Mutating an antibody Fv against PqqD

The target is the pyrroloquinoline quinone biosynthesis peptide chaperone PqqD from Rubrobacter: MDVQVLSTSRPRLARQARTQWDPVREKRVLLSPEGVLILNETGARIIELCDGERTVGEIVERLRERYERVVEEEVCDFIARLAARRLVEVKDG

The starting Fv, numbered sequentially along each chain, is: VH: QVQLQQSGTELVMPGASVKMSCKASGYTFTILTIHWVKQRPGQGLEWIGSIWSGIDYTSHNEKFKGKATLTVDESSSTAYMQLSSLTSEDSAVYFCSRYLFSPSGLNYWGQGTSVTVSS VL: DIVLTQSPAILSVSPGERVSFSCRASQNIRNYLHWYQQRTNESPRLIIKYASTSTSGIPSRFSGSGSGTDFTLSINSVESEDIADYYCQQSANDIFTFGGGTKLELK

Predicted structure:
């Protein structure tokens, strides 16, 4: 599992993955052939911004409009973990 | 800067449970991933499991399934581990760790929580 | 689970000597192998990530090498402050494992 995510990377939700609202859990979920993952608010927001056109740097700036103390390395790490599970695809800048 | 502050020493009876905490100070952004590691006196490091708050996911060393329960309180940025049905083999120092996979990432460790199970 | 085998269990060396620590993985883990230093009564400290990348603040005398199944941590001139236990750890999947450790001591 060799996934490197940089500030210039352009992540996108994998084609086999979708998000949707789960009214029972009152949370967004990430659906894939491997199953269902429950997202917290922050994780859901990051995935929403992963559109294949924004760089991670741009995603971080968008998160900073809403959240205090956004750390780019943590966003990179979160995206890398999703990419390692093939839930996100990453293109270099 | 993220720092990990662990709860204090526990002296407990066999058969009881203990719940320890690991607070990630210094931020309000909650995509926290915390790993838990056991170290018995004079022994090596043993990975217990991890909890990933952004995707509500846990992973366990098979040896610790049923023994260790991992949770996160997102509002306080605090991870918890509960150990059940304690025996003398559970006497150890337990560390929490924030493990970053990014090339520029940092690895943070709590100071450890010592658990002693009396006989 | 991916088993990591560290050898030897104990390294006894004189100051200034070069020392190498071995870690073998039970299967190919590419470069997802990391090295930690732990001094007595301290928390572990990450010193090498991804087989060969030094972390911030680690003395240049430490280096890592290898890929696949065979990995080496080296100290090219041991100092007294390097006395510690050294562990390898793999992150190739969601189930992490540590090696059994190698104790470095001075003669």
């Amino acid at each position: 599992m060799d996934v490197q995510v940089l500030s210039t990377s352009r992540p996108r939700l994998a084609r086999q993955a979708r998000t949707q609202w789960d009214p029972v859990r009152e949370k967004r979920v990430l659906l894939s052939p491997e199953g269902v993952l429950i997202l917290n608010e922050t994780g859901a927001r990051i995935i929403e911004l992963c559109d294949g056109e924004r760089t991670v740097g741009e995603i971080v700036e968008r998160l900073r409009e809403r959240y205090e103390r956004v750390v780019e390395e943590e966003v990179c790490d979160f995206i890398a973990r999703l990419a390692a599970r093939r839930l996100v695809e990453v293109k270099d800048g | 800067q993220v720092q990990l502050q662990q709860s204090g020493t526990e002296l407990v009876m066999p058969g009881a449970s203990v719940k320890m905490s690991c607070k990630a100070s210094g931020y309000t952004f909650t995509i926290l991933t915390i790993h838990w590691v056991k170290q018995r006196p004079g022994q090596g490091l043993e990975w217990i499991g991890s909890i990933w708050s952004g995707i509500d996911y846990t992973s366990h060393n098979e040896k610790f399934k049923g023994k260790a329960t991992l949770t996160v309180d997102e509002s306080s940025s605090t991870a918890y581990m509960q150990l059940s049905s304690l025996t003398s083999e559970d006497s150890a120092v337990y560390f929490c760790s924030r493990y970053l996979f990014s090339p520029s990432g940092l690895n943070y460790w709590g100071q450890g929580t010592s658990v002693t199970v009396s006989s | 689970d991916i088993v990591l085998t560290q050898s030897p269990a104990i390294l006894s060396v004189s100051p200034g000597e070069r020392v190498s620590f071995s870690c073998r993985a039970s299967q190919n883990i590419r470069n997802y192998l990391h090295w930690y230093q732990q001094r007595t009564n301290e928390s572990p400290r990450l010193i090498i990530k991804y087989a060969s990348t030094s972390t911030s603040g680690i003395p240049s005398r430490f280096s890592g090498s290898g890929s696949g199944t065979d990995f080496t941590l080296s100290i090219n001139s041991v100092e007294s402050e390097d006395i510690a236990d050294y562990y390898c750890q793999q992150s190739a999947n969601d189930i992490f494992t540590f090696g059994g450790g190698t104790k470095l001591e001075l003669k």

Every structure and binding outcome here is a prediction drawn from a modeled interface, not a measurement.

Candidate 1. Q: What do heavy G26E, light Y32W and light S91D do together? A: The candidate is expected to be a weaker binder than the start, which remains the baseline. Originally, the heavy Gly26 backbone hydrogen-bonds to target Arg69, light Tyr32 rests against target Met1 and Asp2, and light Ser91 grazes that methionine. The mutant has no reliable pose, so the cause is unclear.

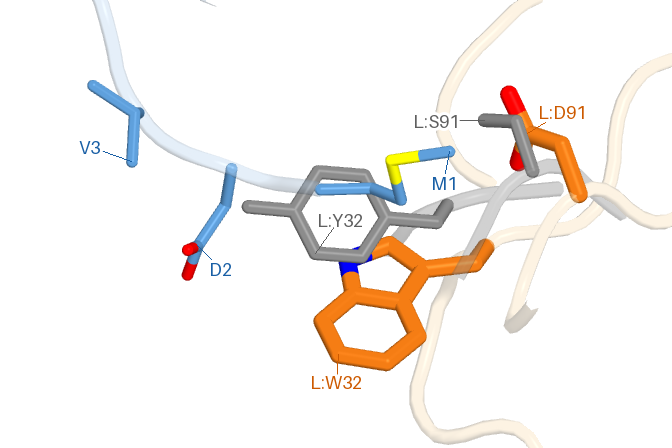
Light Y32W and S91D are shown with old side chains in gray, new ones in orange, and target Met1, Asp2 and Val3 in blue. The close-ups each come from a single predicted structure, whose polar contacts are dashed; a bond that most other predictions lack is treated as absent in the text.

Candidate 2. Q: How does light A92S fare with light D94R? A: A weaker binder is expected, so both are dropped. Light Ala92 only brushes target Met1, while light Asp94 forms a salt bridge with target Arg85. Reversing that charge may cause repulsion, though the new pose is uncertain and neither mutation is tested alone.

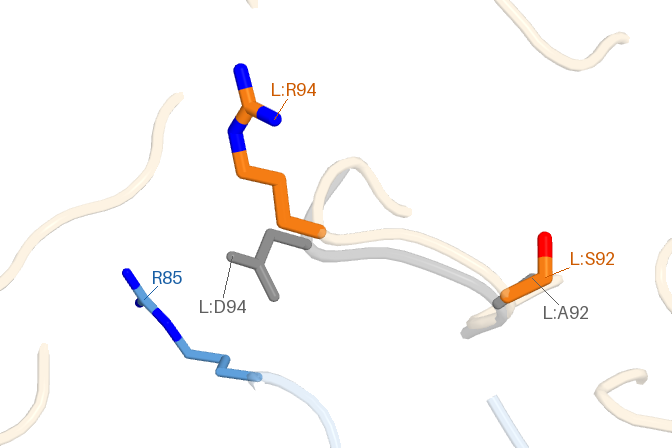
Light D94R and A92S are overlaid on the baseline pose with target Arg85.

Candidate 3. Q: What follows from heavy T33K? A: This is expected to be a much weaker binder, and threonine stays. Heavy Thr33 hydrogen-bonds to target Arg81. A long, positive lysine could crowd or repel that arginine, but no dependable pose confirms it.

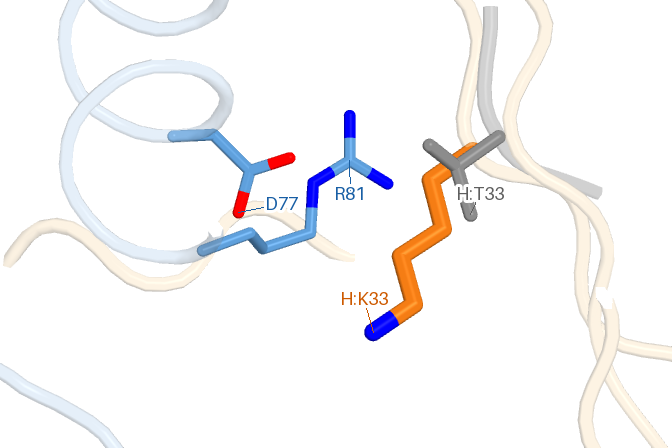
Heavy T33K appears with target Asp77 and Arg81.

Candidate 4. Q: What about heavy G54E? A: The prediction is a much weaker binder, leaving the baseline unchanged. Heavy Gly54, in CDR-H2, makes a backbone-to-backbone hydrogen bond with target Asn40. The mutant cannot be placed reliably; glutamate may be too large or too charged for so close an approach.

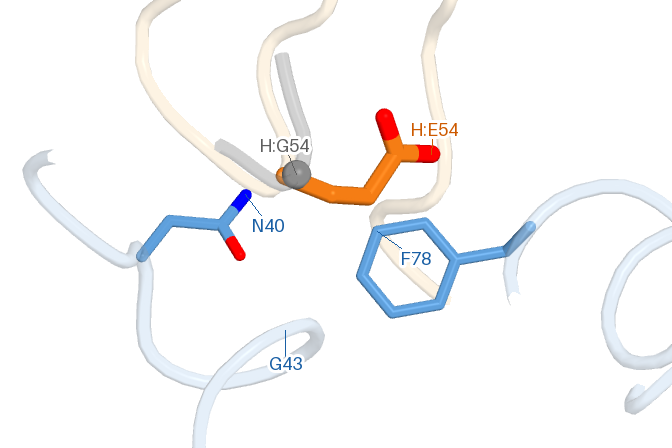
Heavy G54E is drawn with target Asn40, Gly43 and Phe78.

Candidate 5. Q: How do heavy G105A and light D94W combine? A: They are expected to give a much weaker binder and are discarded. Heavy Gly105 has no lasting target contact, while tryptophan at light 94 cannot keep the salt bridge to target Arg85. That loss may matter, but the pose is unresolved.

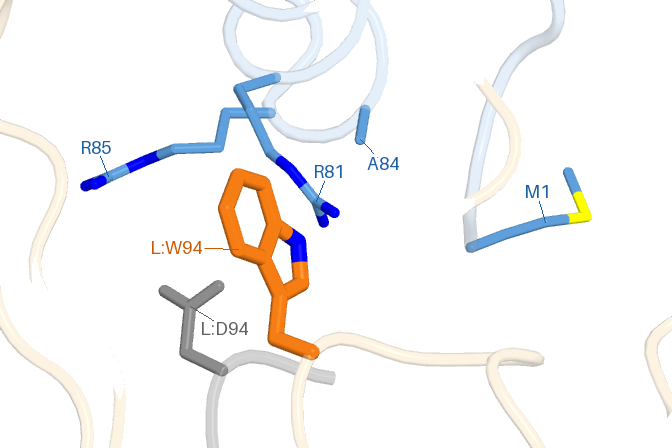
Light D94W is shown with target Met1, Arg81, Ala84 and Arg85.

Candidate 6. Q: What happens with heavy S53I and G54A? A: This candidate is expected to be a much stronger binder and becomes the baseline. Heavy Ile53 loses serine's backbone hydrogen bond to target Asn40. Heavy Ala54 keeps its own and adds packing against target Phe78, plausibly because a methyl group fits beside the ring. Heavy Thr28 also trades a hydrogen bond to target Glu68 for bonds to target Arg69, Val71 and Glu74.

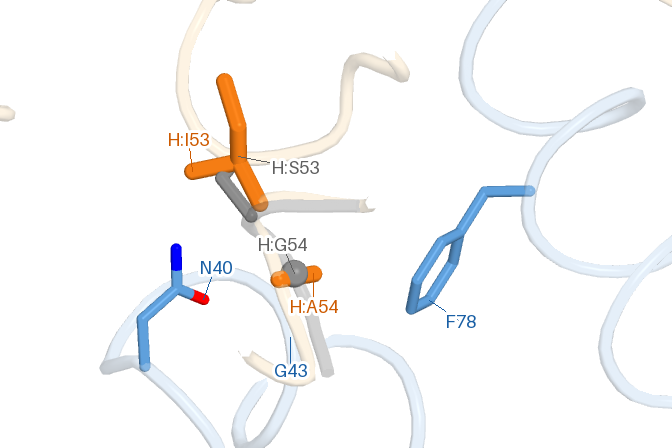
Heavy G54A and S53I appear with target Asn40, Gly43 and Phe78.

Candidate 7. Q: What does heavy L32G do? A: A stronger binder is expected, and the mutation joins the baseline. Heavy Leu32 lies against target Glu74, which glycine scarcely reaches, and heavy Thr28 loses its hydrogen bonds to that glutamate. These lost contacts do not explain the gain.

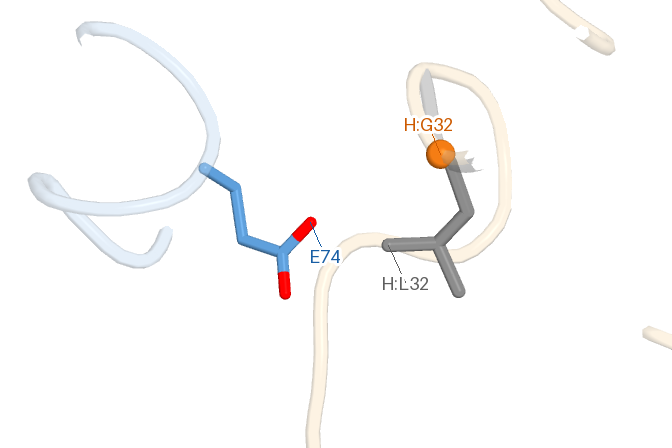
Heavy L32G is drawn with target Glu74.

Candidate 8. Q: Where do heavy Y27S, I31L and G105E lead? A: The result is expected to be a much weaker binder, so none is kept. Heavy Ser27 and Leu31 both give up packing against target Glu74, though the leucine still meets target Ile46, Val75 and Phe78. Heavy Glu105 loses glycine's backbone hydrogen bond to target Glu73, perhaps through repulsion between the acids. Any of the three could contribute.

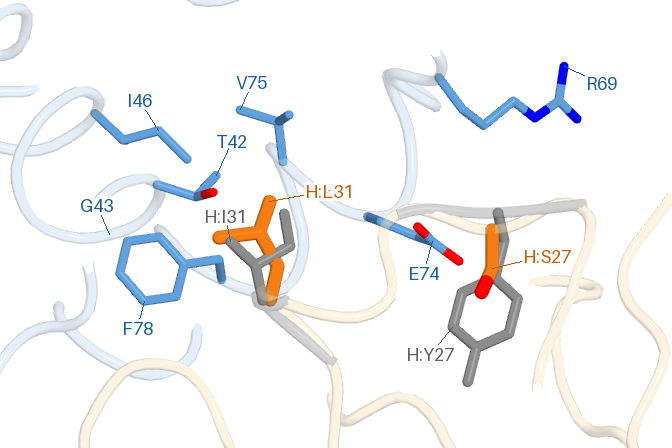
Heavy I31L and Y27S appear with target residues including Ile46, Arg69, Glu74 and Phe78.

Candidate 9. Q: What is the effect of heavy A54G? A: The reversal is expected to make a much weaker binder, so alanine stays. The backbone bond to target Asn40 survives, but packing against target Phe78 disappears, and new contacts with target Ile38 and Leu39 do not compensate. This isolates the value of the heavy Ala54 methyl, suggesting a small nonpolar niche that glycine leaves empty and glutamate fits poorly.

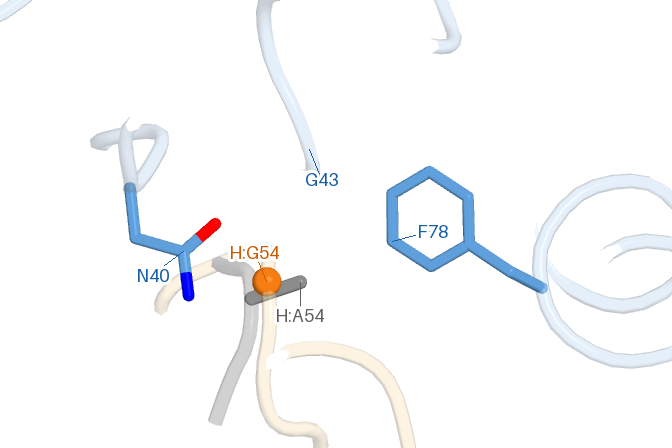
Heavy A54G is shown with target Asn40, Gly43 and Phe78.

Candidate 10. Q: How do heavy T33V, I55S and Y57E fare? A: A much weaker binder is expected, and the baseline holds. Heavy Val33 lacks the hydroxyl to hydrogen-bond with target Arg81, while heavy Ser55 still meets target Leu37 but offers less nonpolar surface. Heavy Glu57 turns a glancing contact with target Arg85 into a salt bridge, yet the whole pose shifts, obscuring each mutation's role.

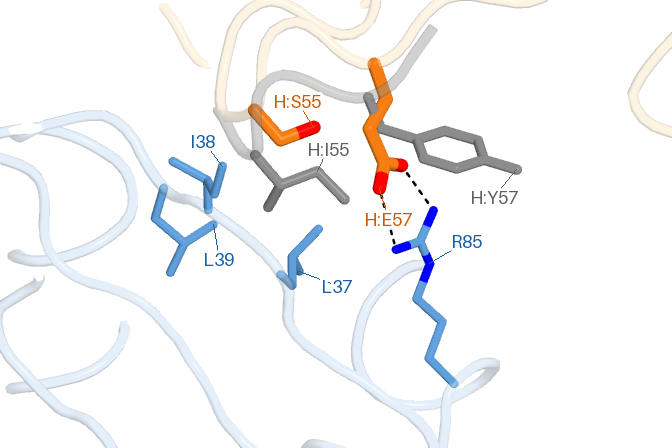
Heavy I55S and Y57E are drawn with target Leu37, Ile38, Leu39 and Arg85.

Candidate 11. Q: What comes of heavy T30S, W52D and P103K? A: This is expected to be a stronger binder, and all three carry forward. Heavy Trp52 lies across target Phe78, Arg81, Leu82 and Arg85; aspartate instead forms salt bridges with both arginines. Heavy Ser30 preserves hydrogen bonds to target Asn40 and Thr42, and heavy 103 has no persistent contact before or after. Charge pairing is a plausible explanation, though it is not isolated.

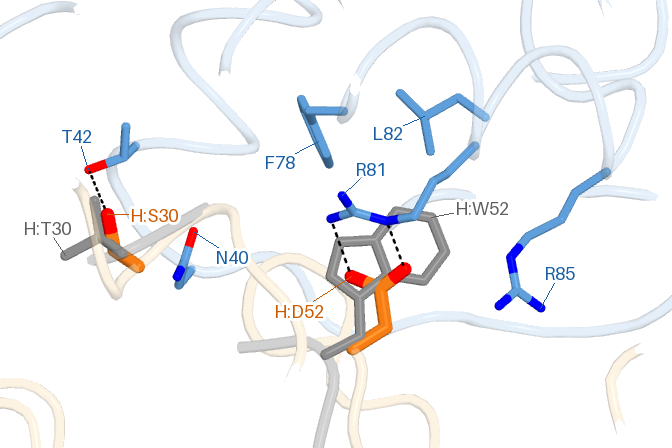
Heavy W52D and T30S appear with target Asn40, Thr42, Phe78, Arg81, Leu82 and Arg85.

Candidate 12. Q: What about heavy Y27W, I53L and Y99M? A: Together they are expected to produce a much weaker binder and are set aside. Heavy Trp27 and Met99 lose faint contacts with target Glu74 and Asp77, respectively, while heavy Leu53 gains a backbone hydrogen bond to target Asn40. The cost may be indirect: heavy Ser30 loses its bond to target Thr42, and heavy Asp52 its bridge to target Arg85.

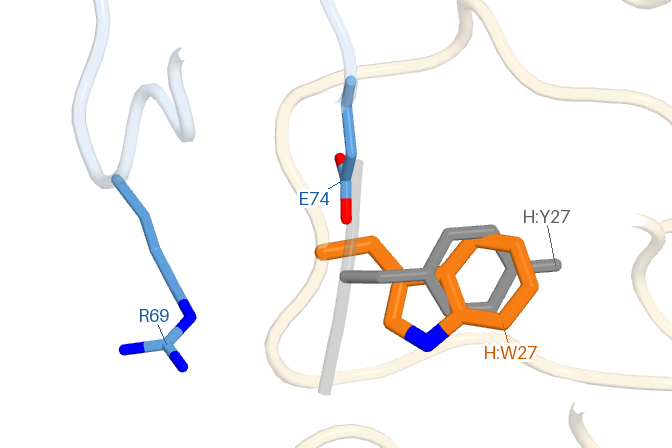
Heavy Y27W is shown with target Arg69 and Glu74.

Candidate 13. Q: What do heavy T28L and F101Y change? A: The candidate is expected to bind about as well as the baseline, which stays. Heavy Leu28 keeps a backbone hydrogen bond to target Glu74 but loses threonine's side-chain bonds to it and to target Arg69. Heavy Tyr101 retains its backbone bond to target Asp77 and adds contact with target Ala80. The effects may cancel, or both may be small.

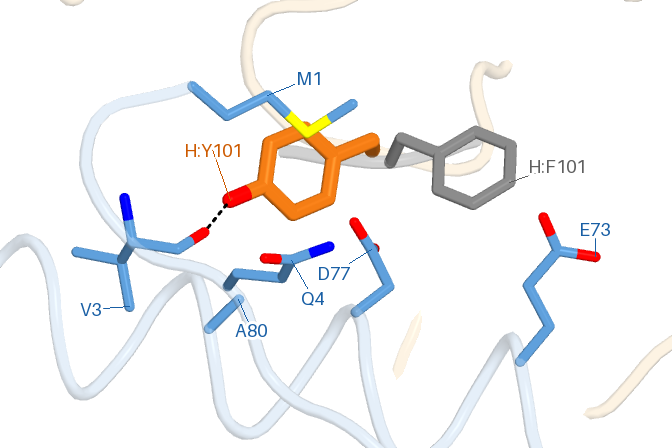
Heavy F101Y is drawn with target residues including Glu73, Asp77 and Ala80.

Candidate 14. Q: How does heavy I55Y turn out? A: It is expected to be a much weaker binder, so isoleucine remains. Heavy Ile55 nestles against target Leu37, Leu39 and Arg85; tyrosine exchanges target Leu39 for Phe78 and Leu82. The bridge from heavy Asp52 to target Arg85 vanishes, as do hydrogen bonds to target Glu74 and Asp77, suggesting that the larger ring disturbs the wider fit.

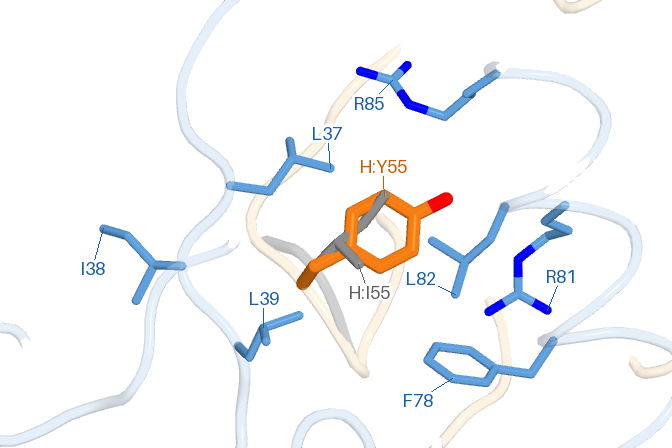
Heavy I55Y appears with target residues including Leu37, Leu39, Phe78, Leu82 and Arg85.

Candidate 15. Q: What follows from heavy T58I with light F96L? A: Predicted binding is essentially unchanged, and neither is adopted. Neither position steadily touches the target before or after, which may explain the tolerance, although heavy Arg98 loses a salt bridge to target Glu74 and heavy Phe101 a hydrogen bond to target Asp77.

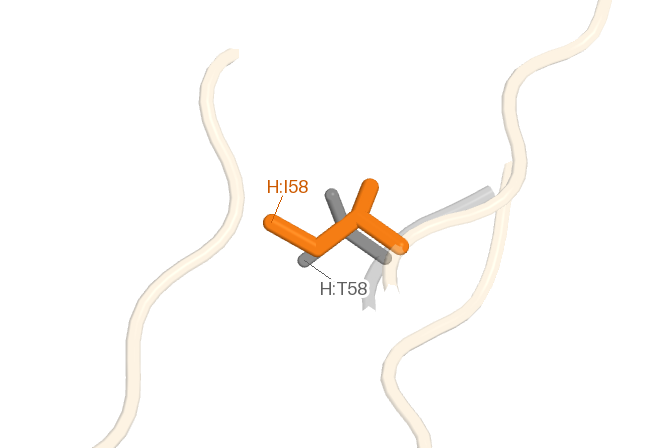
Heavy T58I is shown with no target residue near enough to draw.

Candidate 16. Q: How do heavy G26E, T28Y and D52E combine? A: A weaker binder is expected, so the baseline stands. Heavy Glu26 loses the backbone hydrogen bond to target Arg69, and heavy Tyr28 swaps hydrogen bonds for packing against target Thr42, Tyr67 and Val70. Heavy Glu52 keeps both arginine bridges, hinting that the cost lies in CDR-H1, though the mutations are not separated.

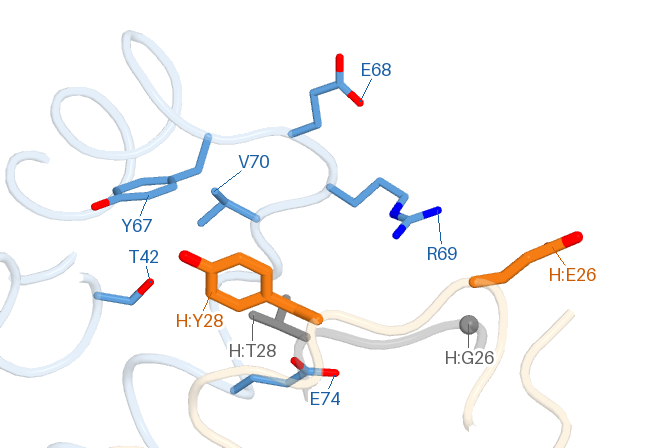
Heavy T28Y and G26E appear with target residues including Thr42, Tyr67, Arg69, Val70 and Glu74.

The best design overall is candidate 11, expected to be a much stronger binder than the start. It carries heavy T30S, L32G, W52D, S53I, G54A and P103K with an unchanged light chain: VH: QVQLQQSGTELVMPGASVKMSCKASGYTFSIGTIHWVKQRPGQGLEWIGSIDIAIDYTSHNEKFKGKATLTVDESSSTAYMQLSSLTSEDSAVYFCSRYLFSKSGLNYWGQGTSVTVSS VL: DIVLTQSPAILSVSPGERVSFSCRASQNIRNYLHWYQQRTNESPRLIIKYASTSTSGIPSRFSGSGSGTDFTLSINSVESEDIADYYCQQSANDIFTFGGGTKLELK

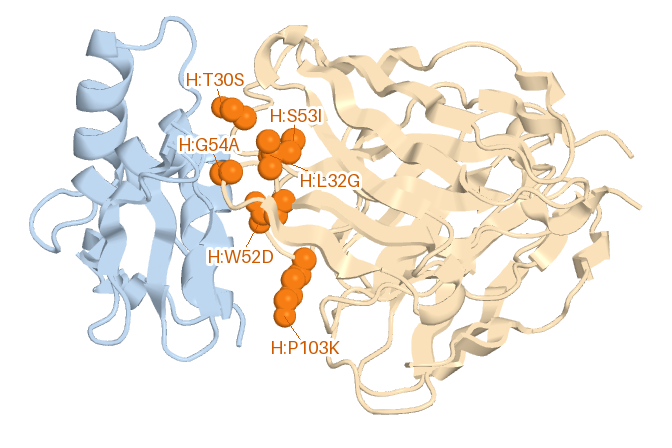
The final complex shows the target in pale blue and the binder in pale orange, with mutated side chains as orange spheres.

The predictions favor an interface carried mainly by the heavy chain. The clearest preference is for alanine at heavy 54, against target Phe78 and backbone-bonded to target Asn40. Isoleucines at heavy 31 and 55 cover neighboring nonpolar surface. An acid at heavy 52 pairs with target Arg81 and Arg85, while small hydroxyl residues suit heavy 30 and 33, and glycine is favored over leucine at heavy 32. Heavy Gly26 and Thr28 hydrogen-bond to target Arg69, the CDR-H3 backbone to target Asp77, and light Tyr32 to target Asp2.

The predictions disfavor lysine at heavy 33, glycine or glutamate at heavy 54, and tyrosine at heavy 55. Replacing heavy Gly26, heavy Tyr27 or light Asp94 also looks unfavorable, though that evidence comes only from combined mutations.